The target is an RNA polymerase sigma-70 domain-containing protein from Bacillota, possibly just one domain of it: MDKKDFLKALEEMLSIAKTNGNQITKEELLDYFSDIPMNEEAKKLLFDTYEEAGIRIIGYEKEKTGEKKEEREAEEQKESEVLAFYEKEVEGLDLPDEDSQKQLLKEWLEGQGSQEQIIECLLPAVMEIARRHKGEGVLYADLIQEGNIGLLEAVGTYEGKDEEEFLKYAARAVEEAMLNSIAAQKGSDSIGEQMAMKANRLDEASSHLAKELGREPKAEELAEYLSMTIEEVKDIMKISLDAISVMETDITLKES

The starting design is a 63-residue minibinder: MSEREREIFEDLMWYAYLQYEKQVEEARENGGSEEDIQYIFVYFMRKLFKLLKAKREAEEEEQ

A model of the two together, with the target as the first chain:
Amino acid sequence: MDKKDFLKALEEMLSIAKTNGNQITKEELLDYFSDIPMNEEAKKLLFDTYEEAGIRIIGYEKEKTGEKKEEREAEEQKESEVLAFYEKEVEGLDLPDEDSQKQLLKEWLEGQGSQEQIIECLLPAVMEIARRHKGEGVLYADLIQEGNIGLLEAVGTYEGKDEEEFLKYAARAVEEAMLNSIAAQKGSDSIGEQMAMKANRLDEASSHLAKELGREPKAEELAEYLSMTIEEVKDIMKISLDAISVMETDITLKES
Amino acid sequence: MSEREREIFEDLMWYAYLQYEKQVEEARENGGSEEDIQYIFVYFMRKLFKLLKAKREAEEEEQ
């Protein structure tokens, strides 16, 4: 399936609920996904996903808060297990200890040893850098893939002899490859997407600084913390305030 | 929503699908169960709906 076929299938999937006023019966949804075998737990997760998106599943009853809590914890545990599967494969590599890794790197920089061994030693670092960029518009596995490409380029292009300089060079190349992938995925100049990412960063910074200051931070303080211009911060704050003002009939502001 | 913004959301949803296929392939190669594959699918669907929600919110801001 190519991108065009995928997007067409996605539109068809969404049209089913729109035709019925943002609702679909449990049977209709399962029939649409009949080619994908699902156990009862997977079906429940699918129904919950639709309802969280505002699409009512007719014939599906959400469980009570207590049972919902236990099932949510089981769901989160299963998600963690799937994501950890790849991390365990990388950790299962027979990697040398830190001192041996330094020795391997030194030997490689002197023209001996294996480039493949250096790459393998650094795979955990690629994953750590990718974790720092989760939620920025590129999937974690895709960030790892782009980071691995950046690592290969760093190994192939580094001309120095210093181990610590190489590690910084490689980390930069890895992170730049991820950032380029994020930018490419967004079309780099999209005002809407850039604003969404900056709004998330602003919200996180506001919460952090408020704890340190004991009050809401000023735009100037946020700008300095985030390495943004004051004007950028004010634009993002204005957009957020405009969203709040749409709820003018509700005197009490909702806490996020 | 601009045509550029729409293309970005479409690319993000396409990359989520590609990750799903890759995760299924890796699970099958490493002895993953049918249950693991089912959860990979459902988490893919959750990522899609998060992107669709973000797209809808961006469209509403233009109105």
């Amino acid at each position: 399936m190519d991108k065009k076929d995928f997007l067409k299938a996605l539109e068809e999937m969404l049209s089913i609920a729109k035709t019925n006023g943002n609702q679909i019966t449990k049977e209709e949804l399962l029939d649409y996904f009949s080619d994908i075998p699902m156990n009862e737990e997977a079906k429940k997760l699918l129904f919950d996903t639709y309802e969280e998106a505002g699409i009512r599943i007719i014939g599906y009853e959400k469980e009570k808060t207590g049972e919902k809590k236990e099932e949510r914890e089981a769901e989160e545990q299963k998600e963690s297990e799937v994501l950890a599967f790849y991390e365990k494969e990388v950790e299962g590599l027979d990697l040398p200890d830190e001192d041996s890794q330094k020795q391997l790197l030194k030997e490689w920089l002197e023209g001996q040893g294996s480039q493949e061994q250096i790459i393998e030693c650094l795979l955990p670092a690629v994953m750590e850098i990718a974790r720092r960029h989760k939620g920025e518009g590129v999937l974690y596995a895709d960030l790892i893939q782009e980071g691995n490409i950046g690592l290969l380029e760093a190994v192939g292009t580094y001309e120095g002899k210093d181990e610590e300089e190489f590690l910084k060079y490689a980390a930069r190349a890895v992170e730049e490859a991820m950032l380029n992938s994020i930018a490419a995925q967004k079309g780099s100049d999209s005002i809407g997407e850039q604003m969404a990412m900056k709004a998330n960063r602003l919200d996180e910074a506001s919460s952090h600084l408020a704890k340190e200051l004991g009050r809401e931070p000023k735009a100037e303080e946020l700008a300095e913390y985030l390495s943004m211009t004051i004007e950028e911060v004010k634009d993002i704050m204005k957009i957020s305030l405009d969203a709040i003002s749409v709820m003018e009939t509700d005197i009490t502001l909702k806490e996020s | 929503m601009s045509e550029r913004e729409r293309e970005i959301f479409e690319d993000l949803m396409w990359y989520a699908y590609l990750q799903y296929e890759k995760q299924v392939e890796e699970a099958r190669e490493n002895g993953g169960s049918e249950e693991d594959i089912q959860y990979i699918f459902v988490y893919f669907m959750r990522k899609l709906f998060k992107l669709l929600k973000a797209k809808r919110e961006a469209e509403e801001e233009e109105q």

The binder uses two helices. The first lies against the target's N-terminal residues, including Lys3, Phe6 and Leu10. The second covers a largely hydrophobic surface that includes target Phe33, Ile36, Leu45 and Tyr50. All structures and binding outcomes here come from computation, not measurement.

In the first round, is the L12A variant predicted to be worse at binding than the starting design? No, they're comparable. The pose shifts, but neither leucine nor alanine holds a lasting contact with the target, so shortening the side chain probably costs little. The starting design remains the running best.

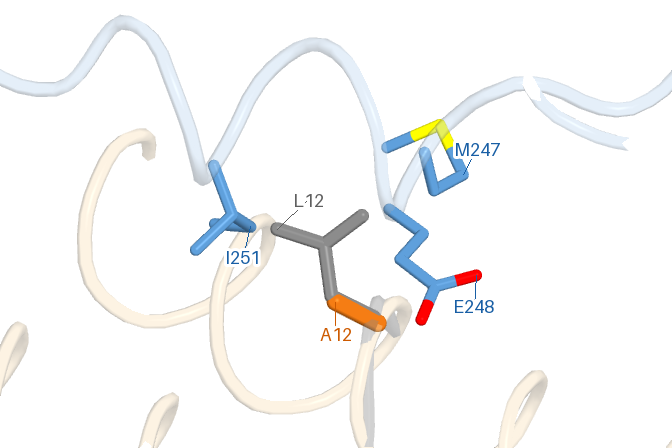
L12A near target Met247, Glu248 and Ile251, with the old side chain gray, the new one orange and target residues blue. These views use one predicted model apiece and draw its polar contacts as dashes; the text counts only contacts that most of the models share.

Is complex formation predicted to be favoured or disfavoured by D11Y/Y15L/F41V/R56Y? Strongly disfavoured, and the variant cannot be placed reliably. The edits remove binder Asp11's salt bridge to target Lys3 and shrink binder Phe41, which rested against target Phe33 and Ile36. Binder Tyr15 and Arg56 had little or no contact. No single edit can be blamed.

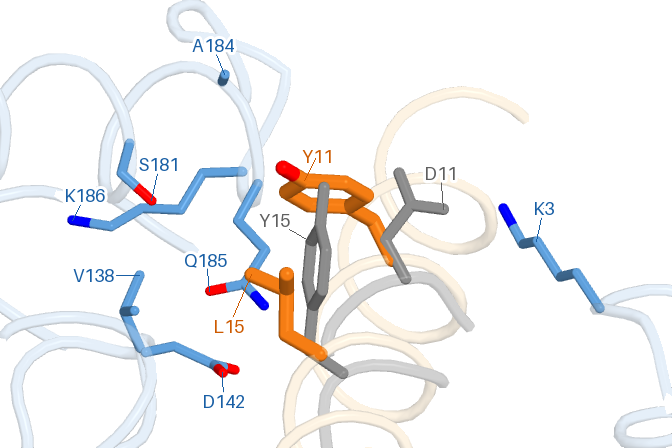
D11Y and Y15L, with target residues including Lys3, Val138 and Asp142.

Does Y39S compromise predicted binding relative to the running best? Yes, it does. Binder Tyr39 lay against target Glu41 and Leu45 and hydrogen-bonded to the glutamate. Serine keeps a hydroxyl but seems too short to reach either. The pose moves, and a new hydrogen bond from binder Arg46 to target Thr49 does not make up the loss.

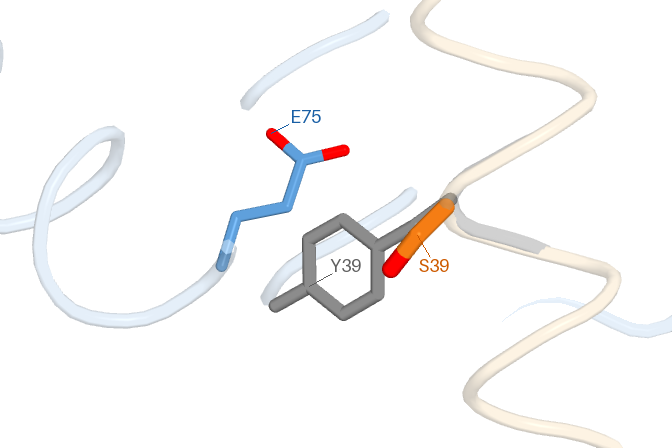
Y39S near target Glu75.

Would you expect Q19E/F41Y to leave the target bound more firmly than the running best does? No, it is modelled as far less firmly bound, with no trustworthy pose. Binder Gln19 had no regular partner. Suspicion therefore falls on adding a hydroxyl to binder Phe41 in nonpolar surroundings, though this pair cannot isolate that effect.

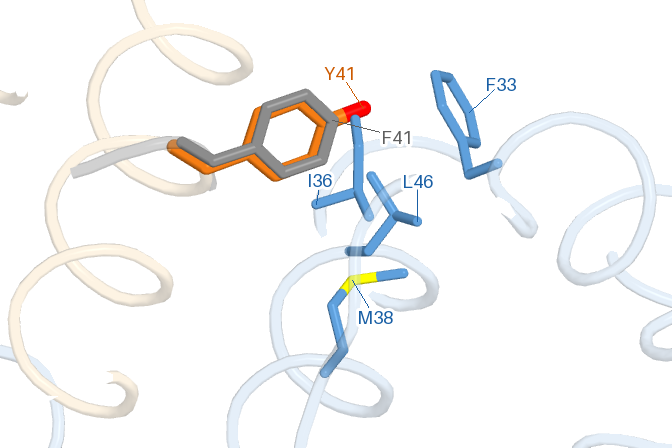
F41Y with target Phe33, Ile36, Met38 and Leu46.

Is the I8A/W14Y variant worse at binding than the running best? No, it's predicted to be better, and it becomes the running best. Binder Tyr14 keeps the tryptophan's contacts with target Asp2, Lys3 and Phe6 and adds a hydrogen bond to the Met1 backbone. The pose also shifts: binder Ala8 meets target Leu152, which the isoleucine did not, while binder Phe9 reaches the same leucine and Arg4 reaches target Trp108. A smaller residue 8 may allow this approach, though the two edits share the credit. Binder Asp11 now sits near the like-charged target Glu116.

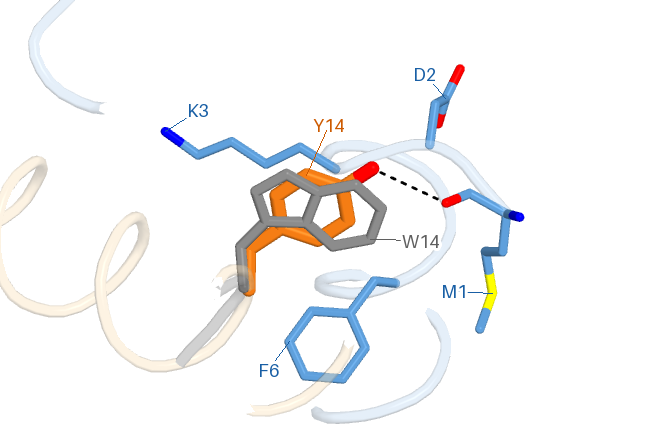
W14Y with target Met1, Asp2, Lys3 and Phe6.

Is the modelled complex favoured or disfavoured by K22E/L48Y? Heavily disfavoured, and no dependable pose emerges. Binder Lys22 lay against target Glu89, so reversing its charge may cause repulsion. Binder Leu48 only grazed target Phe6 and Leu10, where tyrosine could be too bulky or polar. Either edit might be responsible.

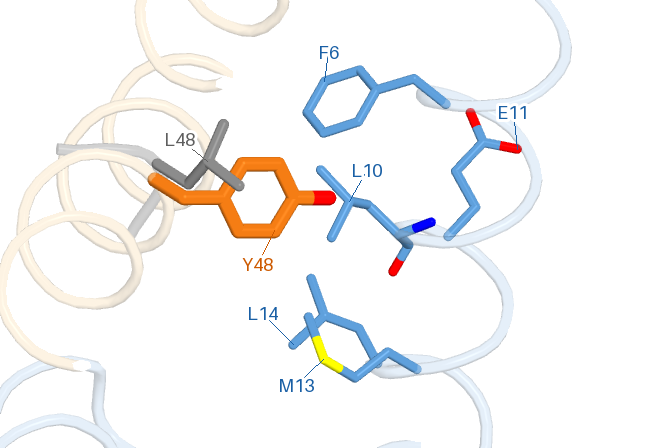
L48Y with target Phe6, Leu10, Glu11, Met13 and Leu14.

Does Y17H/Q38R compromise predicted binding? Yes, severely, leaving the binder's position uncertain. Binder Tyr17 covered target Met1 and Phe6, and histidine offers a smaller, more polar ring. Binder Gln38 hydrogen-bonded to the backbone of target Pro37 and Asn39 and to the Asn39 side chain, an arrangement the longer arginine may be unable to reproduce.

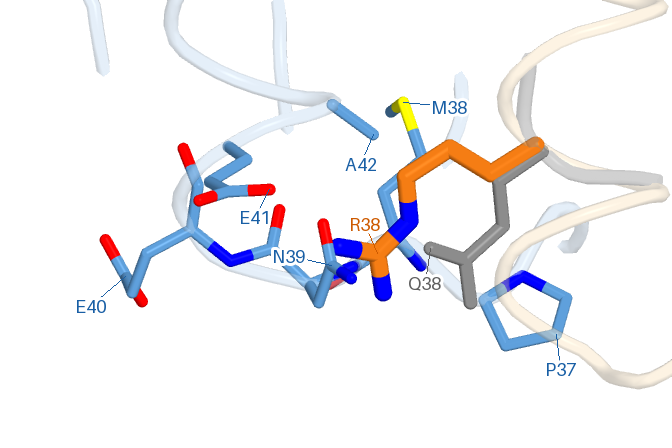
Q38R with the target stretch from Pro37 to Ala42.

What about F41E: is the target expected to be held more firmly than by the running best? No, much less firmly, and the pose can no longer be trusted. Binder Phe41 nestled among target Phe33, Ile36 and Met38, where burying a carboxylate is probably costly. This single edit shows that the position matters on its own.

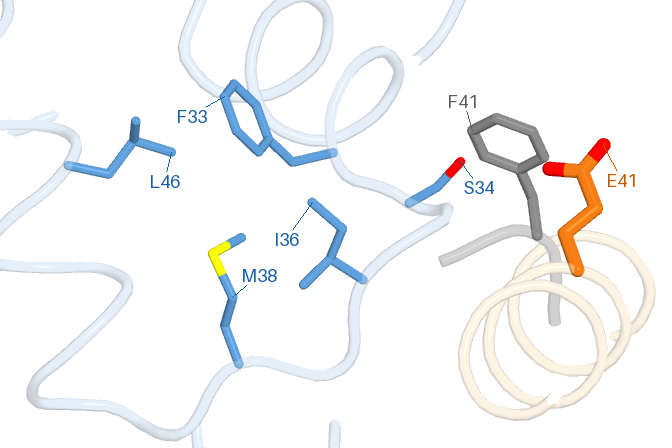
F41E with target Phe33, Ser34, Ile36, Met38 and Leu46.

Is the E26R/K47Q variant predicted to bind worse than the running best? No, better, and both edits carry forward. Binder Glu26 sat close to target Glu89. Arginine only brushes target Lys88 and Glu89, so relief from repulsion is a plausible contribution. Binder Gln47 retains the lysine's contacts with target Gln145. Elsewhere, binder Tyr14 gains a hydrogen bond to the target's Lys3 backbone, and binder Leu48 and Leu52 settle against target Leu10.

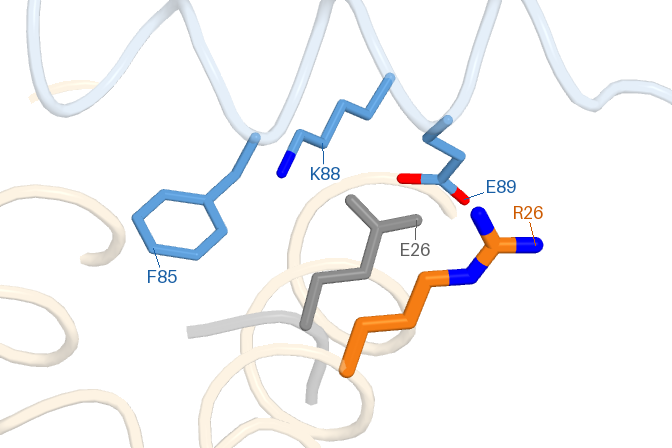
E26R with target Phe85, Lys88 and Glu89.

Is complex formation favoured or disfavoured by D11N? The prediction favours it, making this the running best. Binder Asp11 paired with target Lys3 but also pressed against the acidic Glu116. Neutral asparagine hydrogen-bonds to target Lys3 and Gln115 while still touching Glu116, and binder Glu7 and Ala8 also engage Gln115. Giving up a salt bridge seems worthwhile when it removes a neighbouring repulsion.

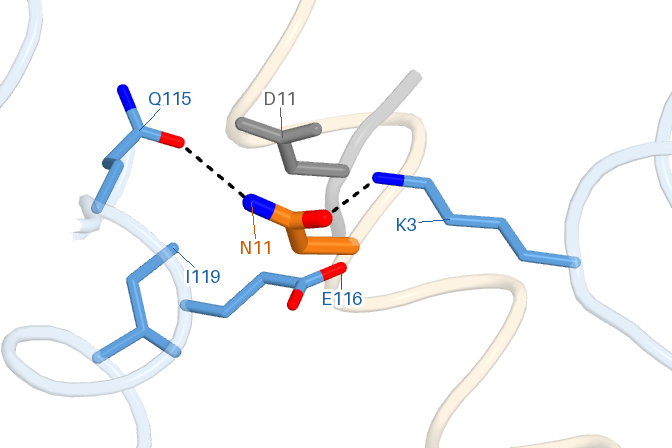
D11N with target Lys3, Gln115, Glu116 and Ile119.

Does the reversal Y14W compromise predicted binding relative to the running best? Yes, it weakens it. Tryptophan still lies against target Asp2, Lys3 and Phe6, but loses the tyrosine's hydrogen bonds to the Met1 and Lys3 backbone. In this setting it finds no replacement polar partner, which may explain the decline.

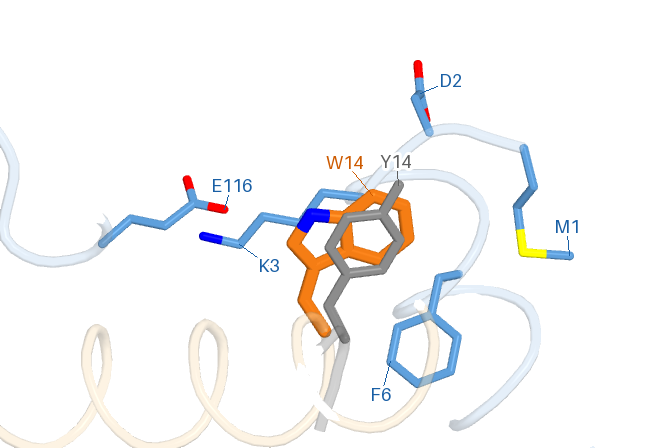
Y14W with target Met1, Asp2, Lys3, Phe6 and Glu116.

Might Y39K leave the target bound more firmly? No, far less firmly in the prediction. Binder Tyr39 now spans target Leu45, Lys78 and Val82. Lysine keeps Val82 and forms a salt bridge with target Glu81, but loses the other two, while binder Phe44 leaves target Phe6. The charge pair apparently cannot replace the ring's broad packing.

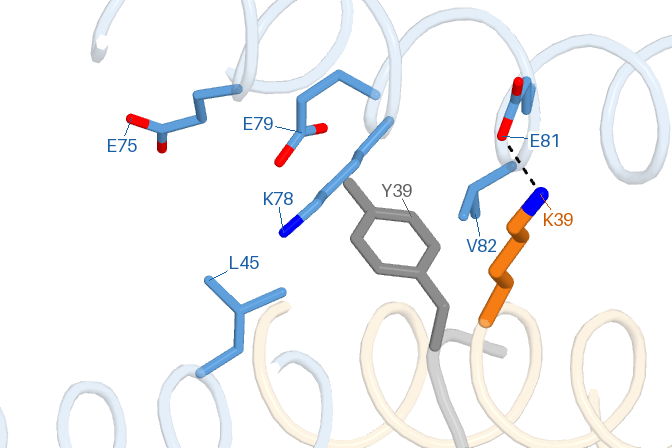
Y39K with target residues including Leu45, Lys78, Glu81 and Val82.

Is the R4I/Q19R/K22R/I40L variant a worse binder than the running best? Yes, it is computed to be worse. Binder positions 19, 22 and 40 largely keep their contacts. Binder Arg4, however, lay against target Trp108 and Val155 and hydrogen-bonded to Gln115 and the Val155 and Tyr158 backbone. Isoleucine keeps none of this, and its neighbours lose contacts too, making R4I the likeliest cause, though it is not tested alone.

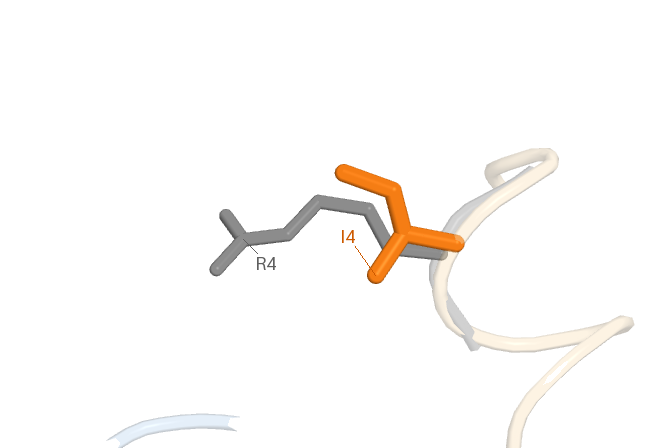
R4I, with no target residue near enough to be drawn.

Is the predicted complex favoured or disfavoured by V42A? Disfavoured. Binder Val42 touched target Ala42 and Leu45, whereas alanine reaches only Leu45, and binder Phe44 slips off target Phe6. Removing two methyl groups probably loosens this hydrophobic patch.

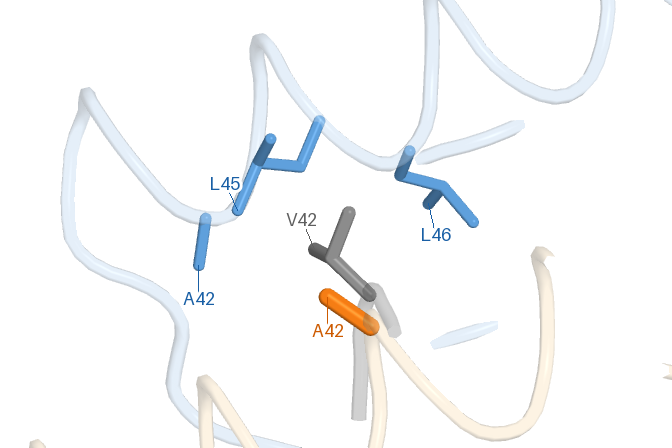
V42A with target Ala42, Leu45 and Leu46.

Does F9T/Y39L compromise modelled binding? Yes, badly. Threonine loses binder Phe9's contact with target Leu152, and nearby binder residues 4, 5 and 7 also shed contacts. Leucine at binder position 39 keeps target Val82 but loses Leu45 and Lys78. Two aromatic rings disappear together, so their costs cannot be separated.

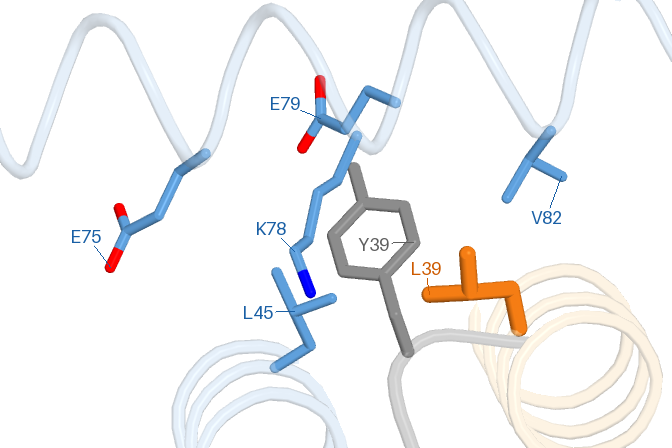
Y39L with target Leu45, Glu75, Lys78, Glu79 and Val82.

Do you think E5L leaves the target bound more firmly than the running best does? No, just about as firmly by prediction, so it is not kept. Binder Glu5 touched target Gly156, and leucine adds Leu152 and Glu153. Binder Tyr43 gains a contact and Gln47 loses one. The contacts do not explain why the extra packing brings no benefit.

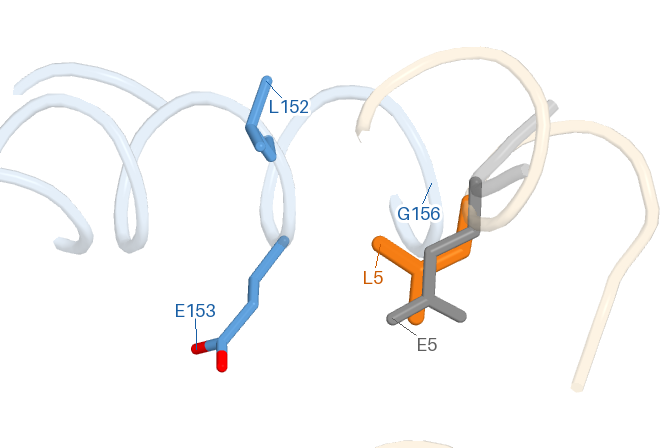
E5L with target Leu152, Glu153 and Gly156.

Is the E5L/Y14W/Y15I/Q23M variant predicted to be worse at binding than the running best? No, it's better, and all four edits are kept. Binder Leu5 adds target Leu152 to its Gly156 contact. Binder Trp14 again gives up the backbone hydrogen bonds, but now bonds to target Glu116. Binder Ile15 trades the tyrosine's contact with target Leu123 for Glu116, Ile119 and Glu120, and binder Met23 extends from target Phe85 to Tyr86 and Glu89. Binder Asp36 also gains a salt bridge to target Lys78. Since E5L alone was neutral and Y14W alone unfavourable, the gain probably depends on the other two edits or on the combination.

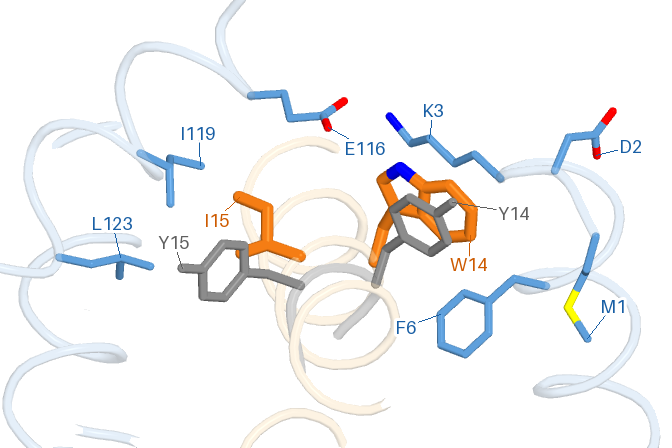
Y14W and Y15I with target residues including Lys3, Phe6, Glu116, Ile119 and Leu123.

This is the best design overall, with a confidently modelled interface and far better predicted binding than the start: MSERLREAFENLMWIAYLQYEKMVERARENGGSEEDIQYIFVYFMRQLFKLLKAKREAEEEEQ

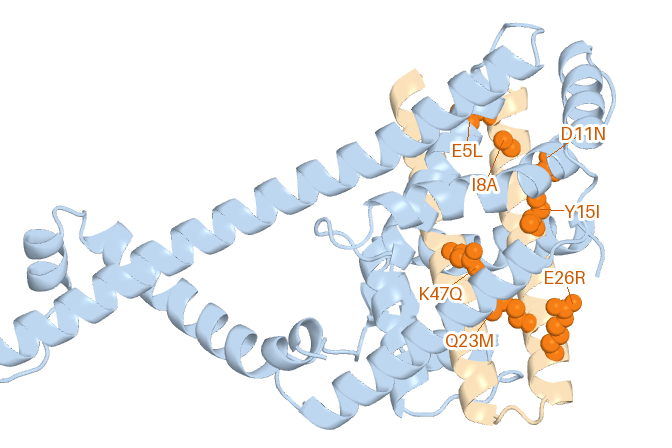
The final complex, with the target pale blue, the binder pale orange and side chains that differ from the start as orange spheres.

For this target, the predictions favour a well-packed second helix: binder Phe41 among target Phe33, Ile36 and Met38, with Tyr39 and Val42 against target Leu45. On the first helix, they favour neutral, hydrogen-bonding Asn11 between target Lys3 and Glu116, and an aromatic residue at 14 that finds a polar partner.

Evidence from combined edits is less certain. It supports keeping binder Arg4 and Gln38 for hydrogen bonds to the target's backbone, small Ala8 and aromatic Phe9 against target Leu152, and Tyr17 against target Phe6. It also supports nonpolar residues at binder positions 15 and 23, facing target Ile119 and Phe85 respectively, and basic residues at 22 and 26, near target Glu89.

The predictions discourage a charge at binder position 41, acids facing target Glu89 or Glu116, shrinking binder residue 42, and giving up the ring at 39, even for a salt bridge.